Shaping a Minibinder for an HPt Domain

The site on this HPt domain-containing protein poses a problem of mixed chemistry. Its helices expose nonpolar side chains among acids, bases and histidines, so a binder must cover greasy surface while accommodating polar groups that would otherwise face water.

Target sequence: MIEPNLNYIEQLARGDDSIRQTLIQVIKDEFPDEKKEYFECLKTKNSEIIASNVHRIKHKFSILGLETSYNSAVKLEEVLRNNQSNQGLQEEFENTLAAITKYLKTI

Starting minibinder, 75 residues: QRRRRFRDNADSGLRELLRQDQALRRGEEPEVDEEAFESYREDIRAGLRDGSRLGRILAEIMRELYLRIERAPAQ

A model of the two together, with the target as the first chain:
């Protein structure tokens, strides 16, 4: 079950609502373009470029409390940097992208 | 002699700094050593190199936490 949440953001904010809102807004501002770029980079079939996109996006998984998804993304990044592929890890990554997309509309 | 604690998690450096800062806020002594501080400095540099606003904000948070822990009074 992929359930994004704000628990880690609350810890990072340390009780400062301004920091909390800034972190949320920055994710909302950056994630849609990063997701779009990932799918564009898939078309290049360049594993290193795709890995760089996975690397950037996975930090948002961690920030949104998705530790299992983050760990799977780390494995996907490693596979890609070794010029390999893994359909299961890629599907997990893309399912996480969809879950985050849906979640960000609710906050 | 303090022990390195930040290798336990996938995004371990920032999470460990947060844990140590919470301990410091409770009046407890942080459990970090010189190897941990070097790793935190590298995580900060990496965040700044990321180029994203999120990366820079996280690097700033890491730096703030690192300085608080580094400057904590000695026992």
């Amino acid at each position: 079950m992929i359930e994004p949440n704000l628990n880690y953001i609350e810890q990072l904010a340390r009780g400062d609502d301004s920091i909390r809102q800034t972190l949320i807004q920055v994710i909302k501002d950056e994630f849609p373009d990063e997701k779009k770029e990932y799918f564009e980079c898939l078309k290049t079939k360049n594993s290193e470029i795709i890995a760089s996109n996975v690397h950037r996006i996975k930090h948002k998984f961690s920030i949104l409390g998705l530790e299992t998804s983050y760990n799977s993304a780390v494995k996907l990044e490693e596979v890609l940097r070794n010029n390999q592929s893994n359909q299961g890890l890629q599907e997990e990554f893309e399912n996480t992208l969809a879950a985050i997309t849906k979640y960000l509309k609710t906050i | 002699q303090r022990r390195r604690r930040f290798r336990d998690n996938a995004d371990s450096g920032l999470r460990e700094l947060l844990r140590q800062d919470q301990a410091l806020r409770r009046g407890e002594e942080p459990e970090v050593d010189e190897e941990a501080f070097e790793s935190y400095r590298e995580d900060i540099r990496a965040g700044l190199r990321d180029g994203s606003r999120l990366g820079r904000i996280l690097a700033e948070i890491m730096r703030e936490l690192y300085l608080r822990i580094e400057r904590a009074p000695a026992q």

All structures and outcomes here are computed predictions about the interface, not measurements. Each candidate makes two changes to the template, meaning the best binder so far. The starting design meets the target through its first and third helices.

Problem: Is predicted binding enhanced by changing arginine 53 to glutamate and isoleucine 61 to leucine?

Solution: No, it is diminished. In the binder's third helix, Glu53 still touches target Val26 and keeps a backbone hydrogen bond to target Glu30, but loses arginine's salt bridge to target Asp29. Binder Leu61, like isoleucine, meets target Leu12, although binder Leu58 no longer does. Either change could be responsible.

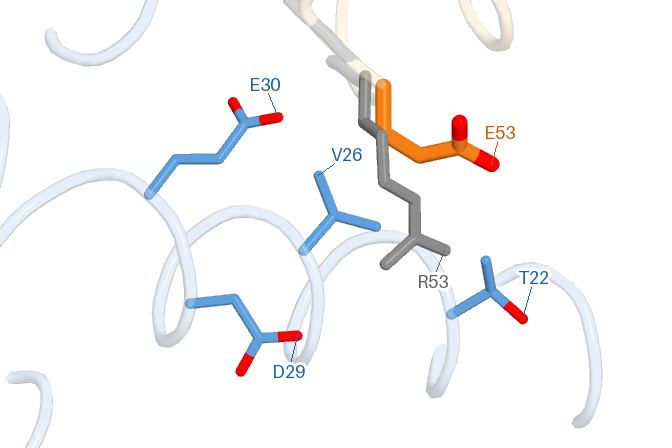
Arginine 53 to glutamate, with the old side chain gray, the new one orange, and target Thr22, Val26, Asp29 and Glu30 blue. Each close-up shows one of several predicted models, with close polar atoms joined by dashes; only those that persist from model to model count as bonds in the text.

Problem: If the binder carried arginine 15 to lysine and glutamate 64 to isoleucine, would its modelled binding get stronger?

Solution: No, it is predicted to weaken greatly, and no reliable pose emerges. In the template's first helix, Arg15 rests against target Tyr8, hydrogen-bonds to target Ser62 and pairs with target Glu67. Third-helix Glu64 pairs with target Arg14. Lysine may be unable to reproduce arginine's branched bonding, and isoleucine cannot form a salt bridge.

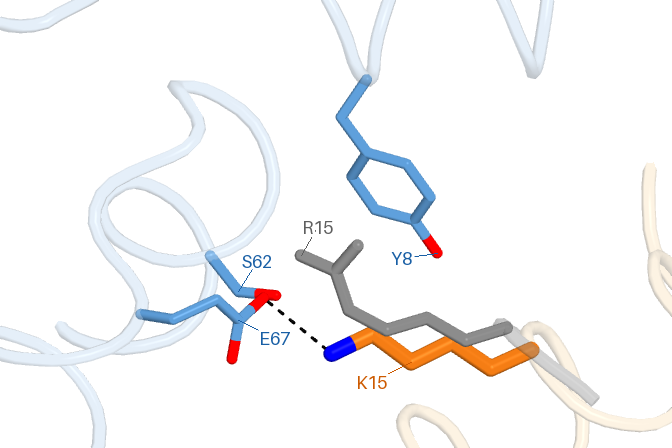
Arginine 15 to lysine, beside target Tyr8, Ser62 and Glu67.

Problem: How does a candidate with leucine 14 to asparagine and aspartate 50 to tryptophan compare with the template?

Solution: It probably underperforms by a wide margin, and its placement is uncertain. Binder Leu14 normally covers target Leu12 from the first helix, a job that polar asparagine may do poorly. Binder Asp50, in a loop, only grazes target Arg56, and the part played by a bulky tryptophan there is unclear.

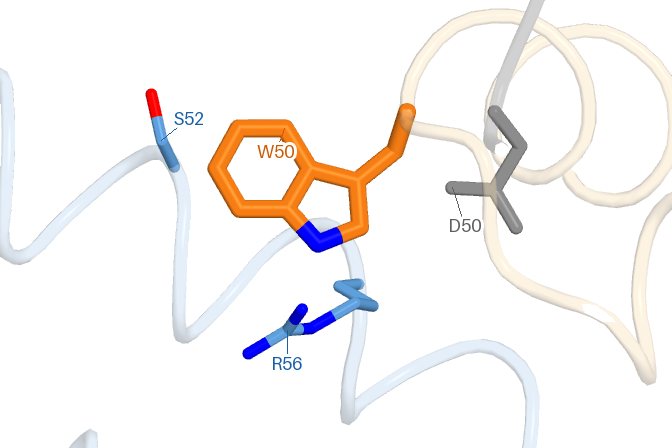
Aspartate 50 to tryptophan, with target Ser52 and Arg56.

Problem: If aspartate 11 to glutamate and leucine 58 to alanine were the only differences from the template, would binding remain the same?

Solution: No, it is expected to decrease sharply, with no dependable bound arrangement. Binder Asp11 ordinarily hydrogen-bonds to target Ser62 and touches target Tyr70, while binder Leu58 lies against target Leu12 and Ile63. A longer acid could miss the hydrogen bond, and alanine could leave a gap.

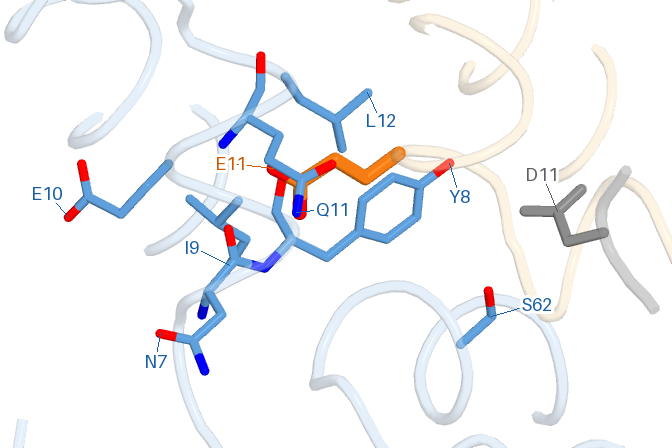
Aspartate 11 to glutamate, overlaid on the template's pose near target Tyr8, Gln11, Leu12 and Ser62.

Problem: Does changing glutamate 29 to arginine and glycine 55 to leucine weaken binding?

Solution: No, it greatly strengthens predicted binding, and this candidate becomes the template. Third-helix Leu55 reaches target His59, where glycine has no lasting contact. Binder Leu54 gains target Val26, and binder Asp8 gains a salt bridge to target Lys58, though it also nears the target's acidic Glu77. Binder loop position 29 has no steady partner before or after. Covering the histidine ring is a plausible benefit, but the changes are not tested separately.

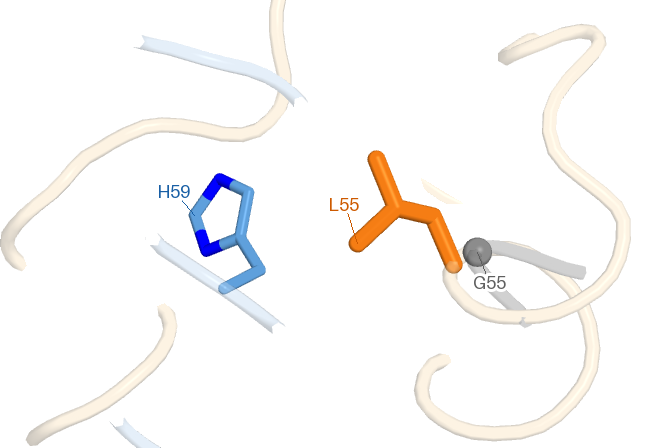
Glycine 55 to leucine, beside target His59.

Problem: Is predicted binding enhanced by phenylalanine 6 to tyrosine together with arginine 53 to alanine?

Solution: No, it is greatly diminished. The binder shifts, and its loop residue 6 loses a backbone hydrogen bond to target His55. Binder Ala53 keeps the backbone bond to target Glu30 but gives up target Val26 and Asp29. The salt bridge from binder Asp8 to target Lys58 also disappears, so the cost may be spread across the interface.

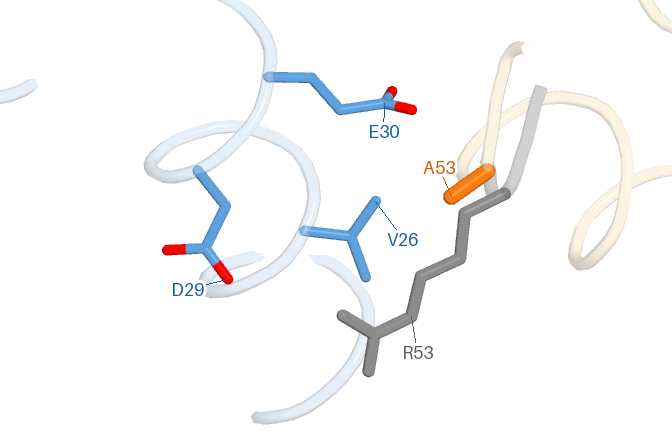
Arginine 53 to alanine, with target Val26, Asp29 and Glu30.

Problem: If the binder carried arginine 25 to phenylalanine and arginine 53 to tyrosine, would it bind more strongly?

Solution: No, modelled binding would be far weaker, and the complex cannot be predicted with confidence. First-helix Arg25 only brushes target Arg14, whereas binder Arg53 engages target Val26, Asp29 and Glu30. A rigid, neutral ring may substitute poorly for that flexible cation, though either change could contribute.

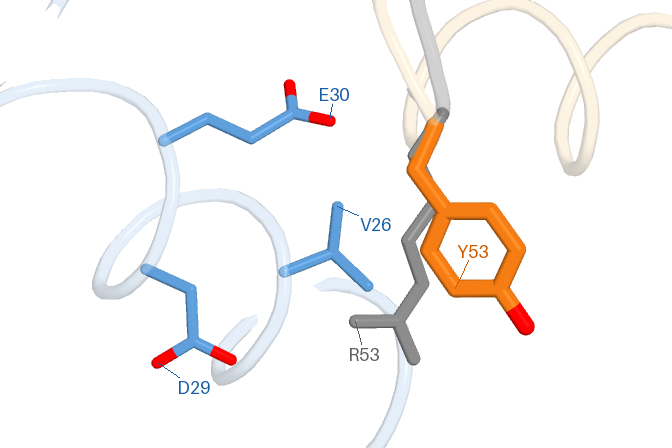
Arginine 53 to tyrosine, with target Val26, Asp29 and Glu30.

Problem: How do arginine 53 to glycine and isoleucine 61 to alanine affect the binder relative to the template?

Solution: It probably performs far worse. Binder Gly53 retains only the backbone bond to target Glu30, which needs no side chain. Binder Ala61 falls short of target Leu12, and binder Leu58 loses that contact too. Trimming both side chains appears to strip useful surface from the third helix.

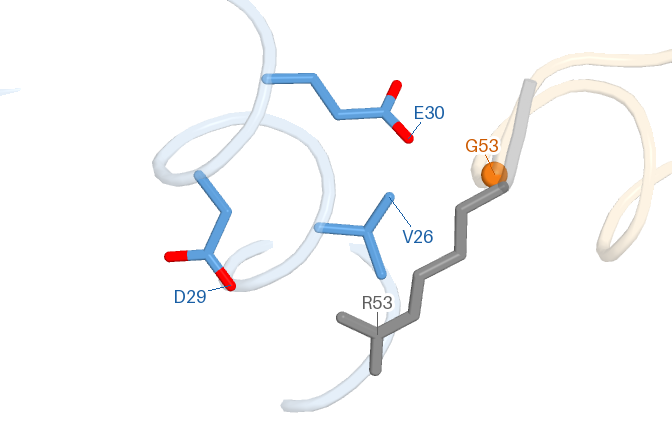
Arginine 53 to glycine, with target Val26, Asp29 and Glu30.

Problem: With arginine 15 to glutamate and leucine 18 to glutamine as the only differences, would binding remain the same?

Solution: No, computed binding would fall steeply, leaving no trustworthy pose. Glutamate puts a negative charge where binder Arg15 pairs with target Glu67. Glutamine puts a polar amide where first-helix Leu18 nestles among target Tyr8, Gln11, Leu12 and Arg14. Repulsion and poorer nonpolar burial are both reasonable explanations.

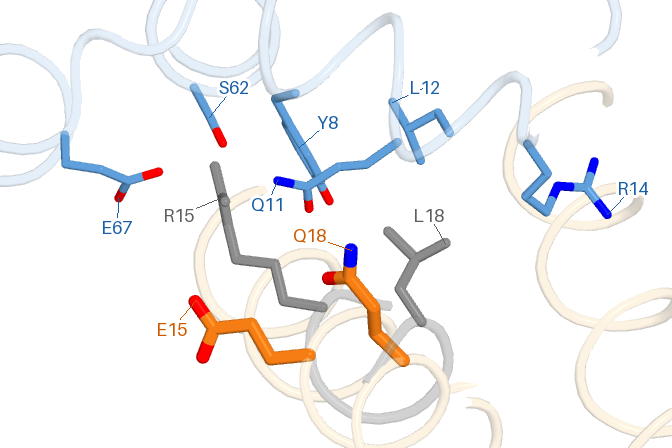
Leucine 18 to glutamine and arginine 15 to glutamate, overlaid on the template's pose with target Tyr8, Gln11, Leu12, Arg14, Ser62 and Glu67.

Problem: Does changing leucine 55 to alanine and isoleucine 61 to leucine weaken binding?

Solution: Yes, predicted binding weakens greatly. Binder Ala55 loses target His59, the pose shifts, and binder residue 61 trades target Leu12 for target Ile19 and Leu23. Binder Asp8 and Asp11 lose their bonds to target Lys58 and Ser62, respectively. New contacts, including a salt bridge from binder Asp21 to target Arg14, apparently do not compensate.

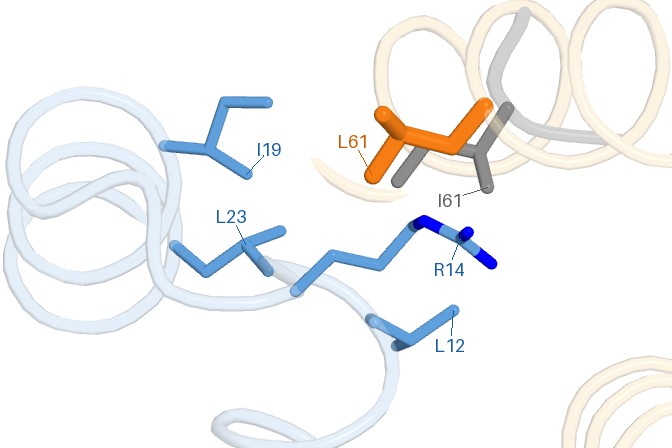
Isoleucine 61 to leucine, among target Leu12, Arg14, Ile19 and Leu23.

Problem: Is modelled binding enhanced by aspartate 11 to glycine with leucine 18 to methionine?

Solution: No, it is much diminished. Binder Gly11 loses the hydrogen bond to target Ser62 and merely skims target Tyr8. Binder Met18 keeps target Tyr8, Gln11 and Leu12 but loses target Arg14. These losses, perhaps with glycine loosening the helix, seem to outweigh new hydrogen bonds from binder Arg7 to target His55 and His59.

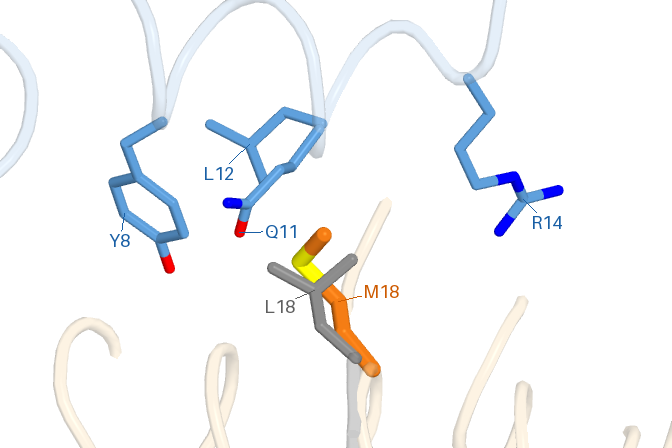
Leucine 18 to methionine, among target Tyr8, Gln11, Leu12 and Arg14.

Problem: If the binder carried isoleucine 61 to arginine and leucine 65 to serine, would binding get stronger?

Solution: No, it is expected to weaken severely, and no convincing pose is found. Binder Ile61 normally sits against target Leu12, and burying a charge beside that hydrocarbon is probably costly. Binder Leu65, a turn further along, has only a marginal contact with target Arg14, though serine might also destabilize the helix.

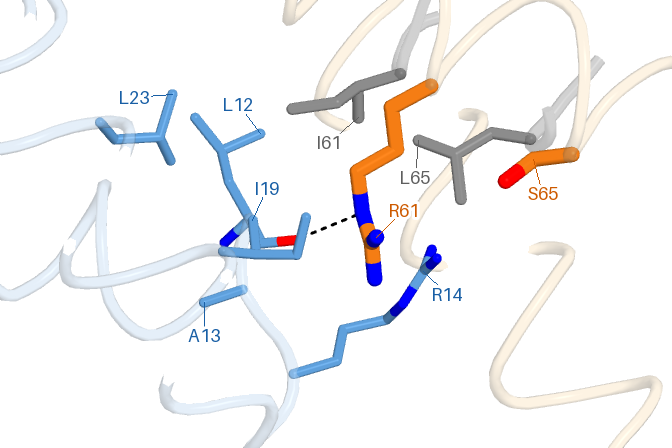
Isoleucine 61 to arginine and leucine 65 to serine, with target Leu12, Ala13, Arg14, Ile19 and Leu23.

Problem: How does a candidate with arginine 4 to glutamate and arginine 45 to glutamate compare with the template?

Solution: It probably outperforms the template, and so replaces it. Binder loop position 4, previously without a steady partner, now lies against target His55 and forms a salt bridge with target Arg81, despite nearby target Glu77. Second-helix position 45 has no lasting contact either way. Binder Phe6 gains target His59 and binder Ser52 hydrogen-bonds to target Glu30, while binder Arg53 loses target Asp29 and binder Leu54 loses target Val26. The new charge pair may help, but neither change is isolated.

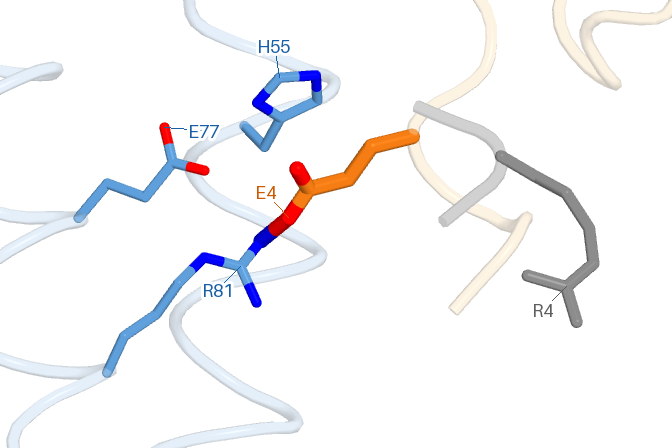
Arginine 4 to glutamate, beside target His55, Glu77 and Arg81.

Problem: If serine 12 to alanine and isoleucine 57 to valine were the only differences from the template, would binding remain the same?

Solution: No, it is predicted to decrease. First-helix position 12 has no steady target contact in either form. Third-helix Ile57 lightly touches target Thr22, Leu23 and Val26, and valine settles against the first two. Binder Ile61 and Leu65 also gain target Leu23 and Arg14, respectively, so the contacts do not explain the decline.

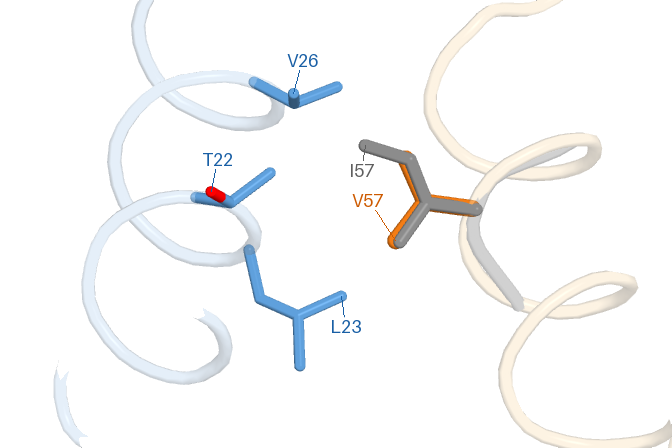
Isoleucine 57 to valine, with target Thr22, Leu23 and Val26.

Problem: Does changing arginine 15 to phenylalanine and serine 52 to asparagine weaken binding?

Solution: Yes, computed binding is far weaker. Binder Phe15 still touches target Tyr8, but its ring cannot supply arginine's bonds to target Ser62 and Glu67. In the binder's loop, Asn52 loses the hydrogen bond to target Glu30, and binder Glu4 also parts from target His55 and Arg81. Lost polar pairing is the likely cost.

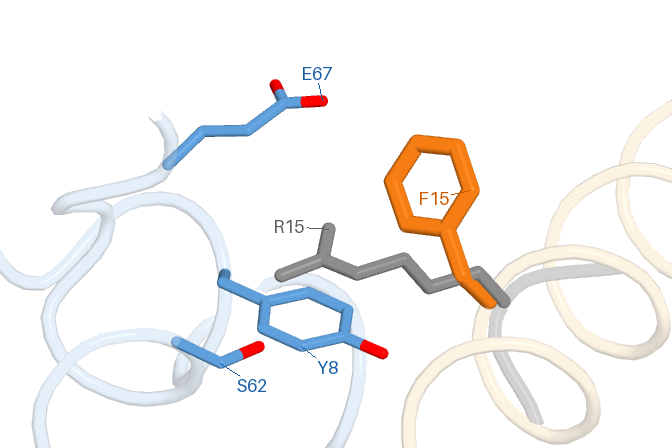
Arginine 15 to phenylalanine, beside target Tyr8, Ser62 and Glu67.

Problem: Is predicted binding enhanced by glutamine 1 to serine with arginine 53 to alanine?

Solution: No, it is diminished. The binder's first residue has no steady contact before or after. Binder Ala53 keeps the backbone bond to target Glu30 but loses target Val26, which binder Ile57 picks up. This template already lacks the salt bridge to target Asp29, which suggests that arginine offers more here than that charge pair.

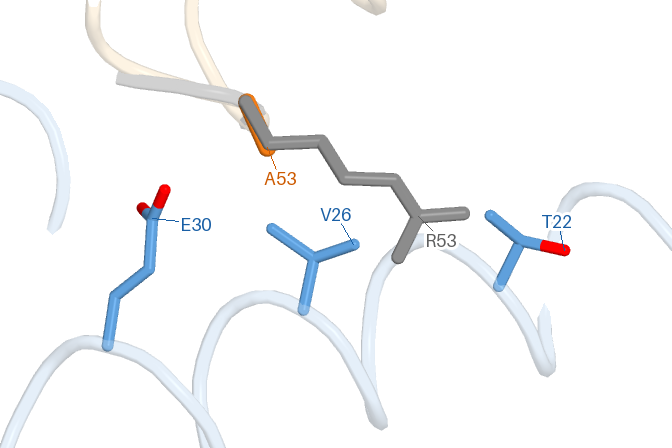
Arginine 53 to alanine, with target Thr22, Val26 and Glu30.

The best design overall carries arginine 4 to glutamate, glutamate 29 to arginine, arginine 45 to glutamate and glycine 55 to leucine. It has a confidently modelled interface and is predicted to bind far better than the starting design.

Final sequence: QRRERFRDNADSGLRELLRQDQALRRGERPEVDEEAFESYREDIEAGLRDGSRLLRILAEIMRELYLRIERAPAQ

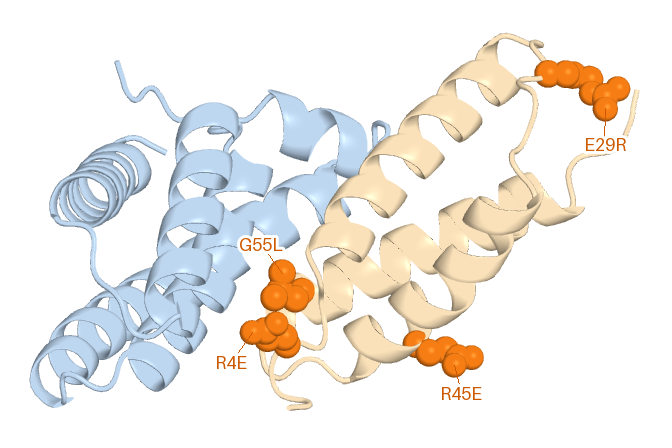
The whole final complex, with the target pale blue, the binder pale orange and side chains that differ from the start as orange spheres.

For this target, the predictions favor a nonpolar center with matched polar partners around it. Binder Leu14, Leu18, Leu58 and Ile61 gather around target Leu12, binder Leu54 meets target Ile27, Lys60 and Ile63, and binder Leu55 covers target His59. These positions appear to need substantial aliphatic side chains.

Around that center, the favored binder has Arg15 for target Tyr8, Ser62 and Glu67, Asp11 for target Ser62, Ser52 for target Glu30, and Arg53 along target Val26. Its Phe6 lies by target His55 and His59, and its acids at 4, 8 and 64 answer target Arg81, Lys58 and Arg14, respectively.

Because changes come in pairs, each position's importance remains an inference. The predictions nevertheless argue against shrinking the central side chains or making them polar, replacing binder Arg15 or Arg53, and assuming that a chemically similar residue will fit equally well.